Editing an antibody against a ThiS family protein

The target, a ThiS family protein from Eubacteriales: MSKIFYYGALREITGRKEEVFDIHDVKGCLASIRVKYGRLAYKEARRSLITLNGISIVSLDNYRTKVKPEDEVRFLTVCGGG

The starting antibody Fv: VH: QVQLQESGPGLVKPSETLSLTCTVSGGSISSSHLFWGWIRQPPGKGLEWIGSIFGSRYTLYNPSLKSRVTISVDTSKNQFSLKMNSMTAADTAVYYCARDINYKNSSGHYMLLFGFGYWGQGTLVTVSS VL: QSALTQPPSVSGAPGQRVAISCTGSSANISSINYVHWYQQLPRTAPKLLIYGNSNRPSGVPDRFSGSQSGTSASLVITGLQPEDEADYFCQSLDEIFSQVVFGTGTKVTVL

Computed backbone of the complex, before any changes:
């Protein structure tokens, strides 16, 4: 199972600092968030800067980035101006 | 060698909008693994982070400034910019642009450490009538 | 909200050891939130001094060292030199607000 960390607005929406999901990629992590917390949480998670073990998924395979059981996925919610 | 240079007005009237530009040379603003930021320092005081942009896409803002700040990128000019609305005397400061540390771990992956390895020289912005 | 607290000033004679504390909370200093340190000489931009708690960039003398324990970080200068007289800032990421936060700053005076 992989550990998920929530920052900013996602911490407020989920009510959690961290939790554990059984996931295999970032897309699966987003799907789990949507199922557990709904569409608002999913939207905020998709807008977030997402890292796998401190590495931005933009530098990897984005939402197709594979996630292993000991991996740490972080969601830093962005504060868009527009 | 990466270099950053701030440009923009040194004097802004109260209630007006500040517009600053950071020109990057010796590197690319469109790099997908780098974090670019704006930081300010009121005279004789500490450093305050304004906001940052990652990979020309993801923007993080200081929550206390979020409502009046916009950071944007012009990849064709290799620049990123700060707009700050509704300026007051409290916004008088030296404004710096800065770039991410660019740390590559032992596995060859770039780590986001949310720190600033390269800084411009800074530009003083005074808010006065 | 002050997120990272530093002493306003520290001083030492040339050759001595000074230490600068950076005190935070579990939201901004932890095993997964790295602390960085900057040196600011008078009328100049900040310069990265220590990154990732304890790493020195190329060109930074080994008399500068950093550490992190619990919700605190420390910068140590051994063999204090006159050119070390500057302001020093710690910096991390605040998890609660998704914001970069700087410490309150410490002036180092060489006696």
């Amino acid at each position: 199972m992989s550990k998920i960390f929530y920052y900013g607005a996602l911490r407020e929406i989920t009510g959690r600092k961290e939790e554990v999901f059984d996931i295999h990629d970032v897309k699966g992590c987003l799907a789990s968030i949507r199922v557990k917390y709904g569409r608002l949480a999913y939207k905020e998670a998709r807008r977030s800067l997402i890292t796998l073990n401190g590495i931005s998924i933009v530098s990897l395979d984005n939402y197709r980035t594979k996630v292993k059981p000991e991996d740490e996925v972080r969601f830093l919610t962005v504060c868009g101006g527009g | 060698q990466v270099q950053l240079q701030e440009s923009g007005p040194g004097l802004v009237k109260p209630s007006e909008t500040l517009s600053l530009t950071c020109t990057v040379s010796g590197g690319s603003i469109s790099s997908s693994h780098l974090f670019w930021g704006w930081i300010r320092q009121p005279p004789g005081k500490g450093l305050e982070w304004i906001g940052s942009i990652f990979g020309s896409r993801y923007t993080l803002y200081n929550p206390s400034l979020k409502s009046r700040v916009t950071i944007s990128v012009d990849t064709s000019k290799n620049q990123f910019s700060l707009k700050m609305n509704s300026m007051t005397a409290a916004d008088t400061a030296v404004y710096y642009c800065a770039r991410d540390i660019n740390y590559k771990n032992s596995s060859g992956h770039y780590m986001l450490l949310f720190g600033f390895g390269y800084w411009g020289q800074g530009t003083l912005v005074t808010v006065s009538s | 909200q002050s997120a990272l607290t530093q002493p306003p000033s520290v001083s030492g004679a040339p050759g001595q050891r000074v230490a600068i504390s950076c005190t935070g909370s579990s939201a901004n200093i932890s095993s997964i939130n790295y602390v960085h340190w900057y040196q600011q000489l008078p009328r100049t931009a900040p310069k990265l001094l220590i990154y990732g708690n304890s790493n020195r960039p190329s060109g930074v003398p080994d008399r500068f060292s950093g550490s992190q324990s619990g919700t605190s970080a420390s910068l140590v200068i051994t063999g204090l030199q006159p050119e070390d007289e500057a302001d020093y800032f710690c910096q991390s990421l605040d998890e609660i607000f998704s914001q970069v936060v700087f410490g309150t700053g410490t002036k180092v005076t060489v006696l």

HC and LC mark the antibody's heavy and light chains, each numbered sequentially; residues without either label belong to the target. All structures and binding effects here are inferred by computation, not observed.

At the starting site, HC CDR-H2 and CDR-H3 cover a largely hydrophobic surface that includes L49, I55, L76 and V78, while LC CDR-L3 meets Y7, G8 and R11. Each round edits the best design so far, called the template, and is compared with it.

Round 1. Would I regret ordering HC Y58R?

Prediction: Probably; binding gets worse. The CDR-H2 tyrosine lies against S48, L49 and V78, and with arginine the complex cannot be placed reliably. A flexible, charged side chain is likely a poor substitute for a ring on this mostly nonpolar patch. The template stays.

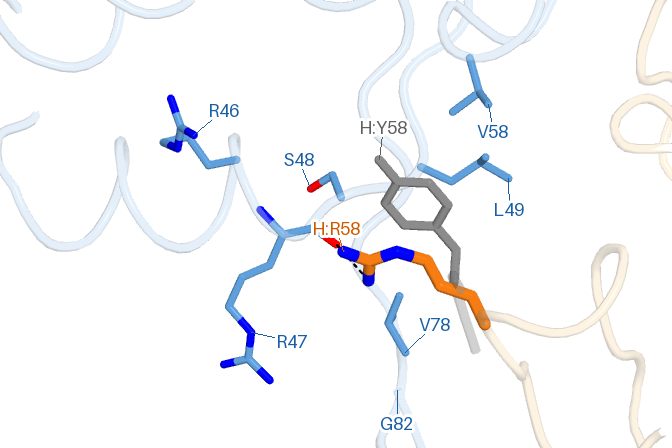
HC Y58R near S48, L49 and V78, with the old side chain gray, the new one orange and target residues blue. The close-ups each come from a single predicted structure, whose polar contacts are dashed; only those that persist from model to model count as bonds in the text.

Round 2. Tighter or looser binding after HC F114N, LC S26Y and LC N33T?

Prediction: Much looser. HC F114 in CDR-H3 rests on L49 and L76, whereas the CDR-L1 residues LC S26 and LC N33 only graze K17 and Y7, respectively. The variant has no dependable pose. Putting a polar amide against two leucines is the likeliest cost, though the edits are not separated. None is kept.

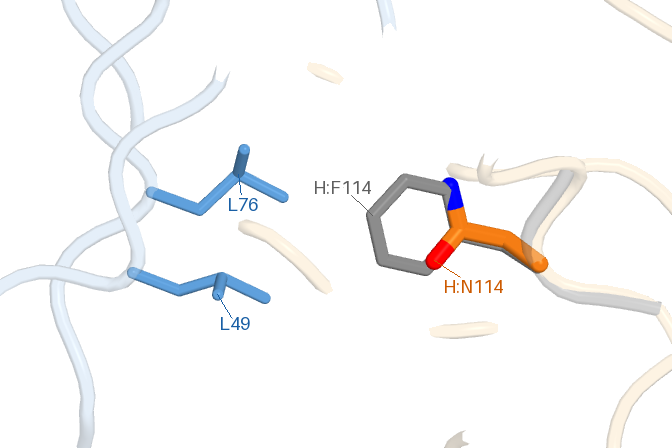
HC F114N beside L49 and L76, with the variant laid onto the template's pose.

Round 3. Would the HC S32G variant bind better or worse than the template?

Prediction: Neither; about the same. This CDR-H1 serine only brushes V58 and S59, and glycine makes no lasting contact. The hydroxyl appears to contribute little, and the template keeps its serine.

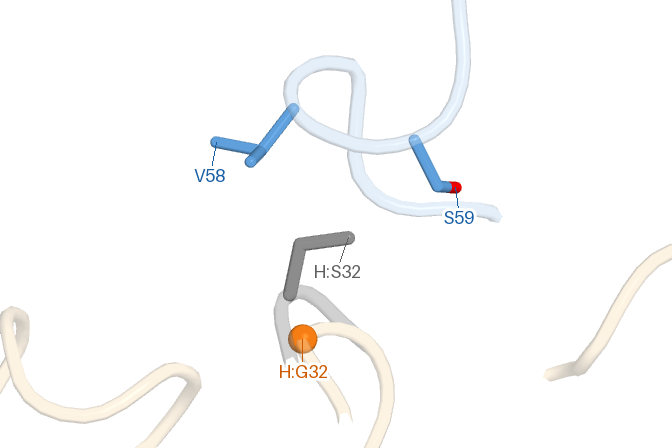
HC S32G near V58 and S59.

Round 4. What verdict would you give HC S32Y, HC H33N and HC M111S?

Prediction: Unfavorable; binding goes down. HC S32 and HC H33 sit at the rim near S59, while HC M111 in CDR-H3 covers G54 and I55. The variant's placement is uncertain. Serine may leave I55 without a nonpolar partner, but the CDR-H1 edits could also be responsible. The template stands.

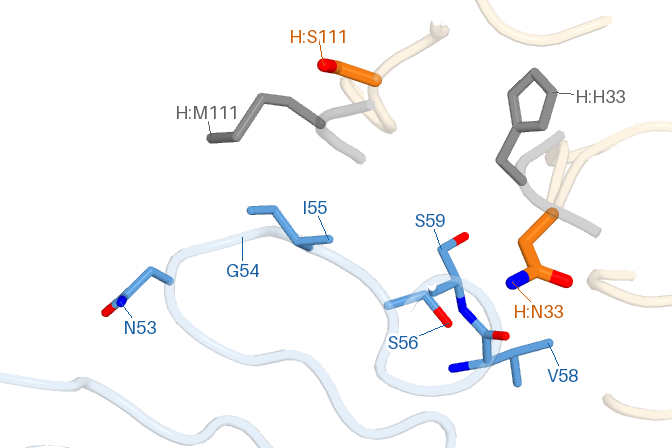
HC M111S and HC H33N near G54, I55 and S59, with the variant laid onto the template's pose.

Round 5. Do HC H109W, LC L93I and LC I96Y enhance binding?

Prediction: No, they reduce it greatly. HC H109 in CDR-H3 leans on I55. In CDR-L3, LC L93 skims Y7 and L76, and LC I96 forms a backbone hydrogen bond with G8. Two larger rings and a shifted branch point could crowd these loops, but no trustworthy pose emerges to show it. The edits are dropped.

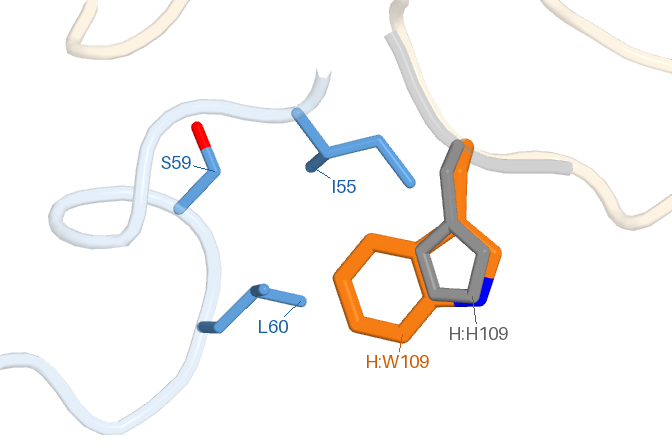
HC H109W near I55, S59 and L60, with the variant laid onto the template's pose.

Round 6. Would I regret ordering HC L60Y, LC S30Y and LC I32G?

Prediction: No, binding improves. In CDR-H2, tyrosine keeps the leucine's contact with V78 and adds a hydrogen bond to the L76 backbone. In CDR-L1, LC Y30 just reaches Y7 and K17, where serine had no regular partner, and LC G32 gives up the isoleucine's contact with F5, only grazing R74.

Nearby, HC F35 meets L49, and HC K66 and LC S98 gain hydrogen bonds to the backbones of C79 and T77, respectively. HC Y58 leaves V78, and HC T59 and HC Y61 leave C79. A ring offering both packing and a hydrogen bond plausibly suits HC position 60, but credit belongs to the set. All three edits enter the template.

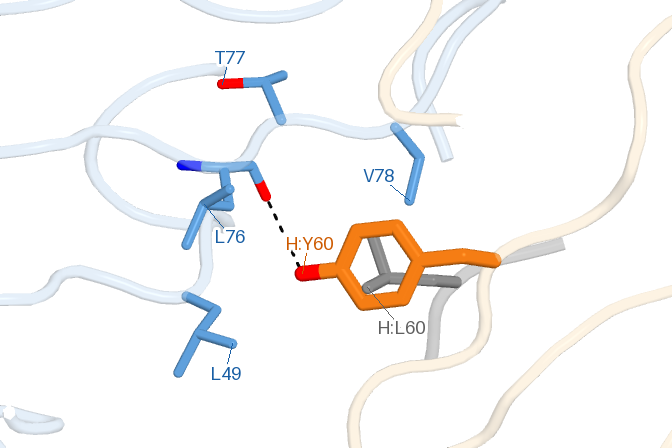
HC L60Y among L49, L76, T77 and V78.

Round 7. Tighter or looser binding after LC E95A?

Prediction: Neither, really. Alanine loses the glutamate's salt bridge and packing with R11, yet keeps the contact with Y7 and the backbone hydrogen bond to G8. LC Y30 gains a hydrogen bond to Y7. The salt bridge seems dispensable here, perhaps because that new bond compensates or because water competes for the charges. The template is unchanged.

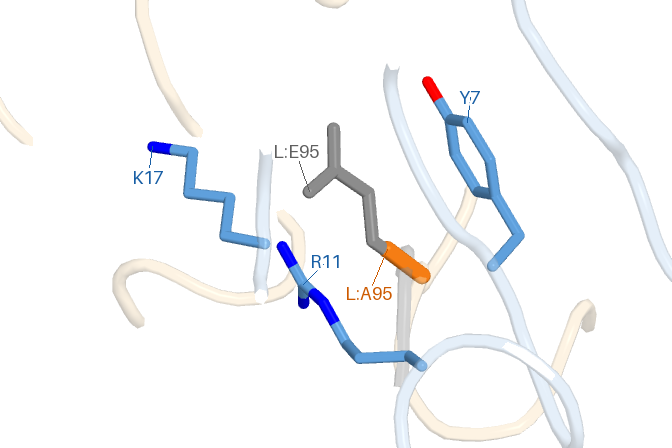
LC E95A beside Y7, R11 and K17.

Round 8. Would the variant with HC M111L and LC E95D bind better or worse than the template?

Prediction: Better. The methionine now only skims N53, G54 and I55, whereas leucine settles against G54 and I55, and HC H109 extends its contact to L60. Aspartate preserves the glutamate's interactions with Y7, G8 and R11, salt bridge included. Both new side chains are less flexible, which may lower the cost of holding them in place, though neither is tested alone. Both join the template.

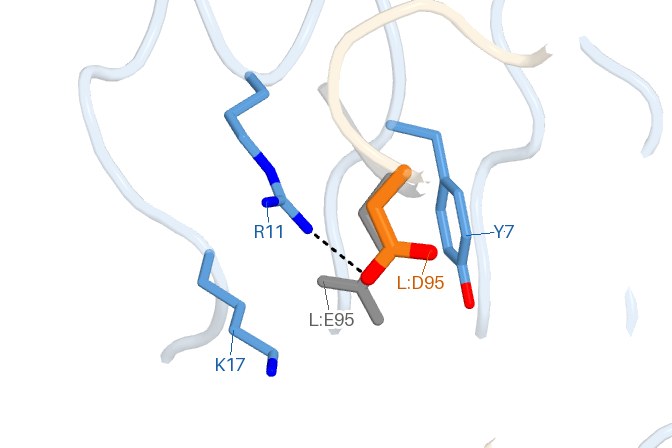
LC E95D beside Y7, R11 and K17.

Round 9. What verdict would you give HC Y58R with LC I96L?

Prediction: Very unfavorable; binding falls sharply. HC Y58 lies on S48 and L49, while LC I96 lightly touches G8, R11 and C79. The variant cannot be positioned with confidence. Arginine already fares poorly alone in round 1, so it probably accounts for part of the drop; the leucine's share is unknown. Neither is kept.

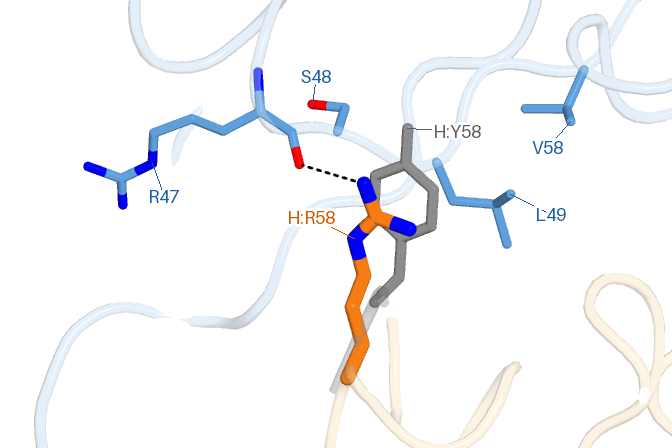
HC Y58R near R47, S48 and L49.

Round 10. Do HC Y60F, HC H109E and LC Y30N enhance binding?

Prediction: No, they reduce it. Phenylalanine contacts L49, L76 and V78 but lacks the hydroxyl that bonds to the L76 backbone. Glutamate retains I55 but loses L60, and asparagine gives up the tyrosine's contact with K17. LC S98 also leaves V78. Any of these losses could matter, and the extra nonpolar contact does not offset them. The template stays.

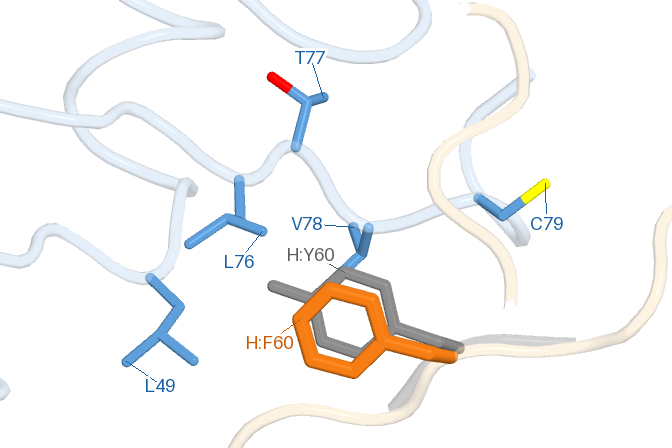
HC Y60F among L49, L76 and V78.

Round 11. Would I regret ordering HC F54W, LC S26Y and LC I96Q?

Prediction: Probably; binding gets much worse. HC F54 in CDR-H2 fits against L49 and S56, LC S26 brushes K17, and LC I96 sits loosely by G8, R11 and C79. Tryptophan may be too large for its spot, but without a reliable pose the cause stays open, especially as the other two positions also change in earlier losing variants. Nothing carries forward.

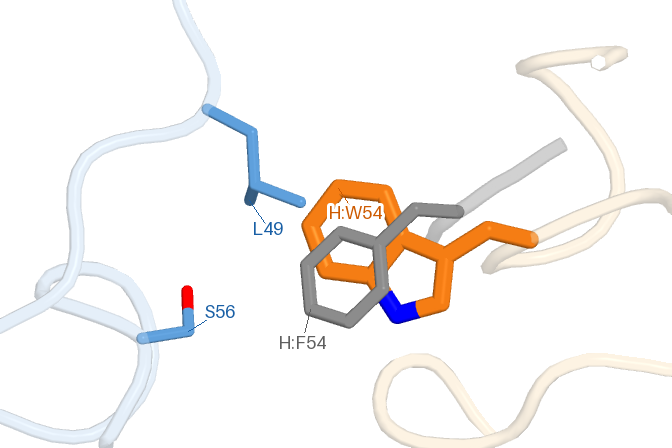
HC F54W beside L49 and S56.

Round 12. Tighter or looser binding after HC T59L?

Prediction: Tighter. Threonine and leucine alike only graze V78 from CDR-H2. Elsewhere, HC F35 loses contact with L49, and LC D95 loses its packing against R11 while keeping the salt bridge. The contacts do not explain the gain. The edit enters the template.

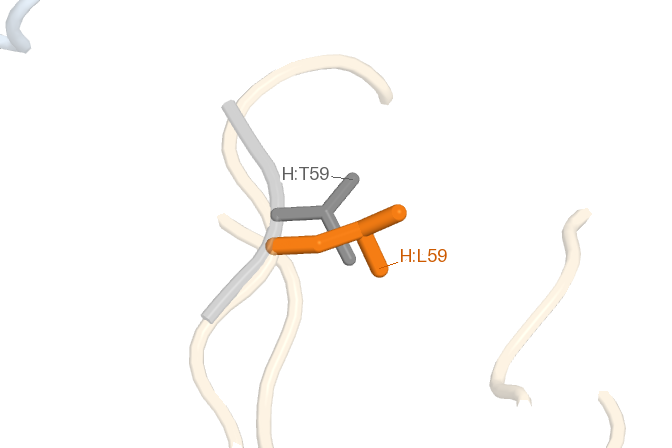
HC T59L, with no target residue close enough to be drawn.

Round 13. Would the HC Y60D variant bind better or worse than the template?

Prediction: Far worse. Aspartate still touches V78 but loses the hydrogen bond to the L76 backbone. HC K66 gains contact with C79, while LC F97 loses it, and LC L93 and LC D95 come away from Y7. This single edit suggests that a short, charged group can neither span the gap nor suit the nonpolar surroundings that leucine and tyrosine tolerate. The tyrosine stays.

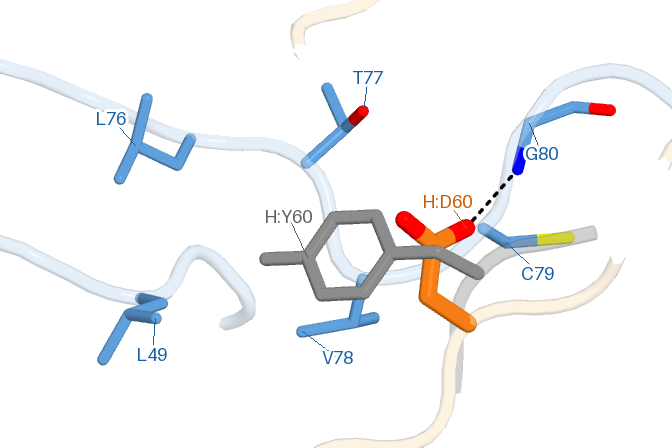
HC Y60D near L76, T77 and V78.

Round 14. What verdict would you give HC L111Q with HC F114L?

Prediction: Strongly unfavorable; binding drops steeply. Glutamine touches G54 instead of I55, and the smaller HC L114 no longer reaches L76. LC F97 also loses C79. CDR-H3 thus gives up hydrophobic packing at both positions, a likely cause that fits rounds 2 and 4, although neither edit is isolated. The template stands.

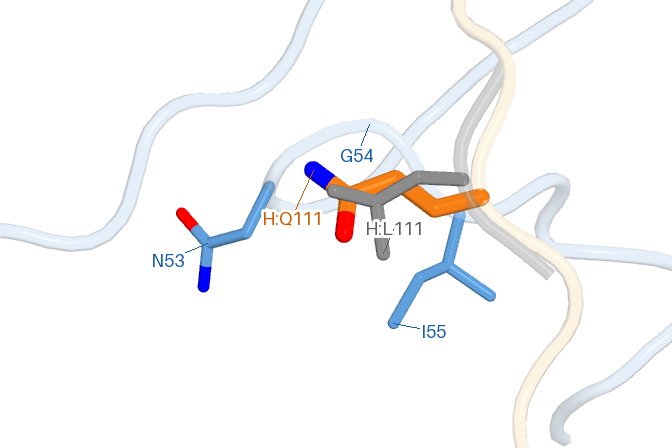
HC L111Q beside N53, G54 and I55.

Round 15. Do LC S26G and LC D95G enhance binding?

Prediction: No, they reduce it greatly. LC G26 loses the backbone hydrogen bond that the serine residue makes to K17. LC G95 only skims Y6, Y7, G8 and R11, without the G8 hydrogen bond or the salt bridge. LC Y30 trades K17 for a hydrogen bond to Y7, and LC S98 leaves V78. Since alanine is tolerated at LC position 95, lost charge alone is an unlikely explanation; the glycines may loosen both loops. Neither is kept.

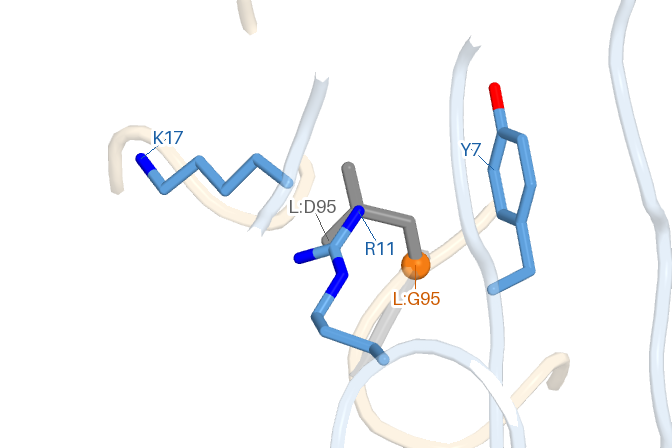
LC D95G beside Y7, R11 and K17.

The best design is the template from round 12: VH: QVQLQESGPGLVKPSETLSLTCTVSGGSISSSHLFWGWIRQPPGKGLEWIGSIFGSRYLYYNPSLKSRVTISVDTSKNQFSLKMNSMTAADTAVYYCARDINYKNSSGHYLLLFGFGYWGQGTLVTVSS VL: QSALTQPPSVSGAPGQRVAISCTGSSANIYSGNYVHWYQQLPRTAPKLLIYGNSNRPSGVPDRFSGSQSGTSASLVITGLQPEDEADYFCQSLDDIFSQVVFGTGTKVTVL

It carries HC T59L, HC L60Y, HC M111L, LC S30Y, LC I32G and LC E95D. It is predicted to bind far better than the start, with a confidently modelled interface.

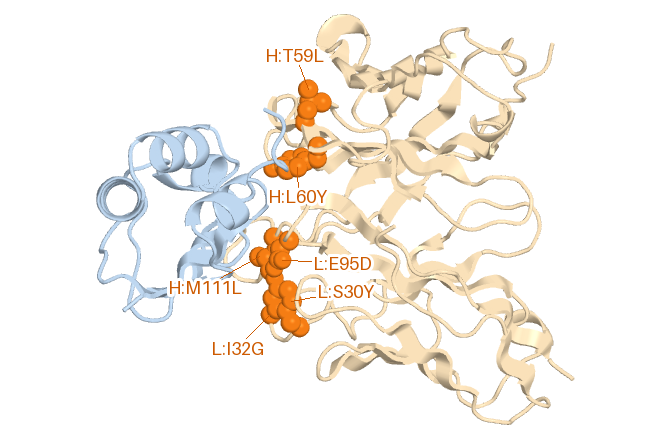
The final complex, target pale blue and binder pale orange, with side chains that differ from the start as orange spheres.

The predictions favor aromatic and nonpolar cover for the target's hydrophobic surface: HC F54 and HC Y58 on L49, HC F114 on L76, and HC L111 with HC H109 on I55. HC position 60 does best with tyrosine, which lies on V78 and bonds to the L76 backbone. Leucine is favored at HC position 59 for reasons the contacts leave unclear.

Backbone hydrogen bonds complete the modelled interface: HC L112 with G54, LC S26 with K17, LC D95 with G8, and LC S98 with G8 and T77. LC Y30 adds a ring against K17. Aspartate suits LC position 95, though a salt bridge to R11 appears optional.

The clearest things to avoid are arginine at HC position 58 and aspartate at HC position 60. On the weaker evidence of combined edits, the predictions also disfavor polar residues at HC position 111, smaller ones at HC position 114, tryptophan at HC position 54 or 109, replacing LC I96, and glycine at LC positions 26 and 95 together.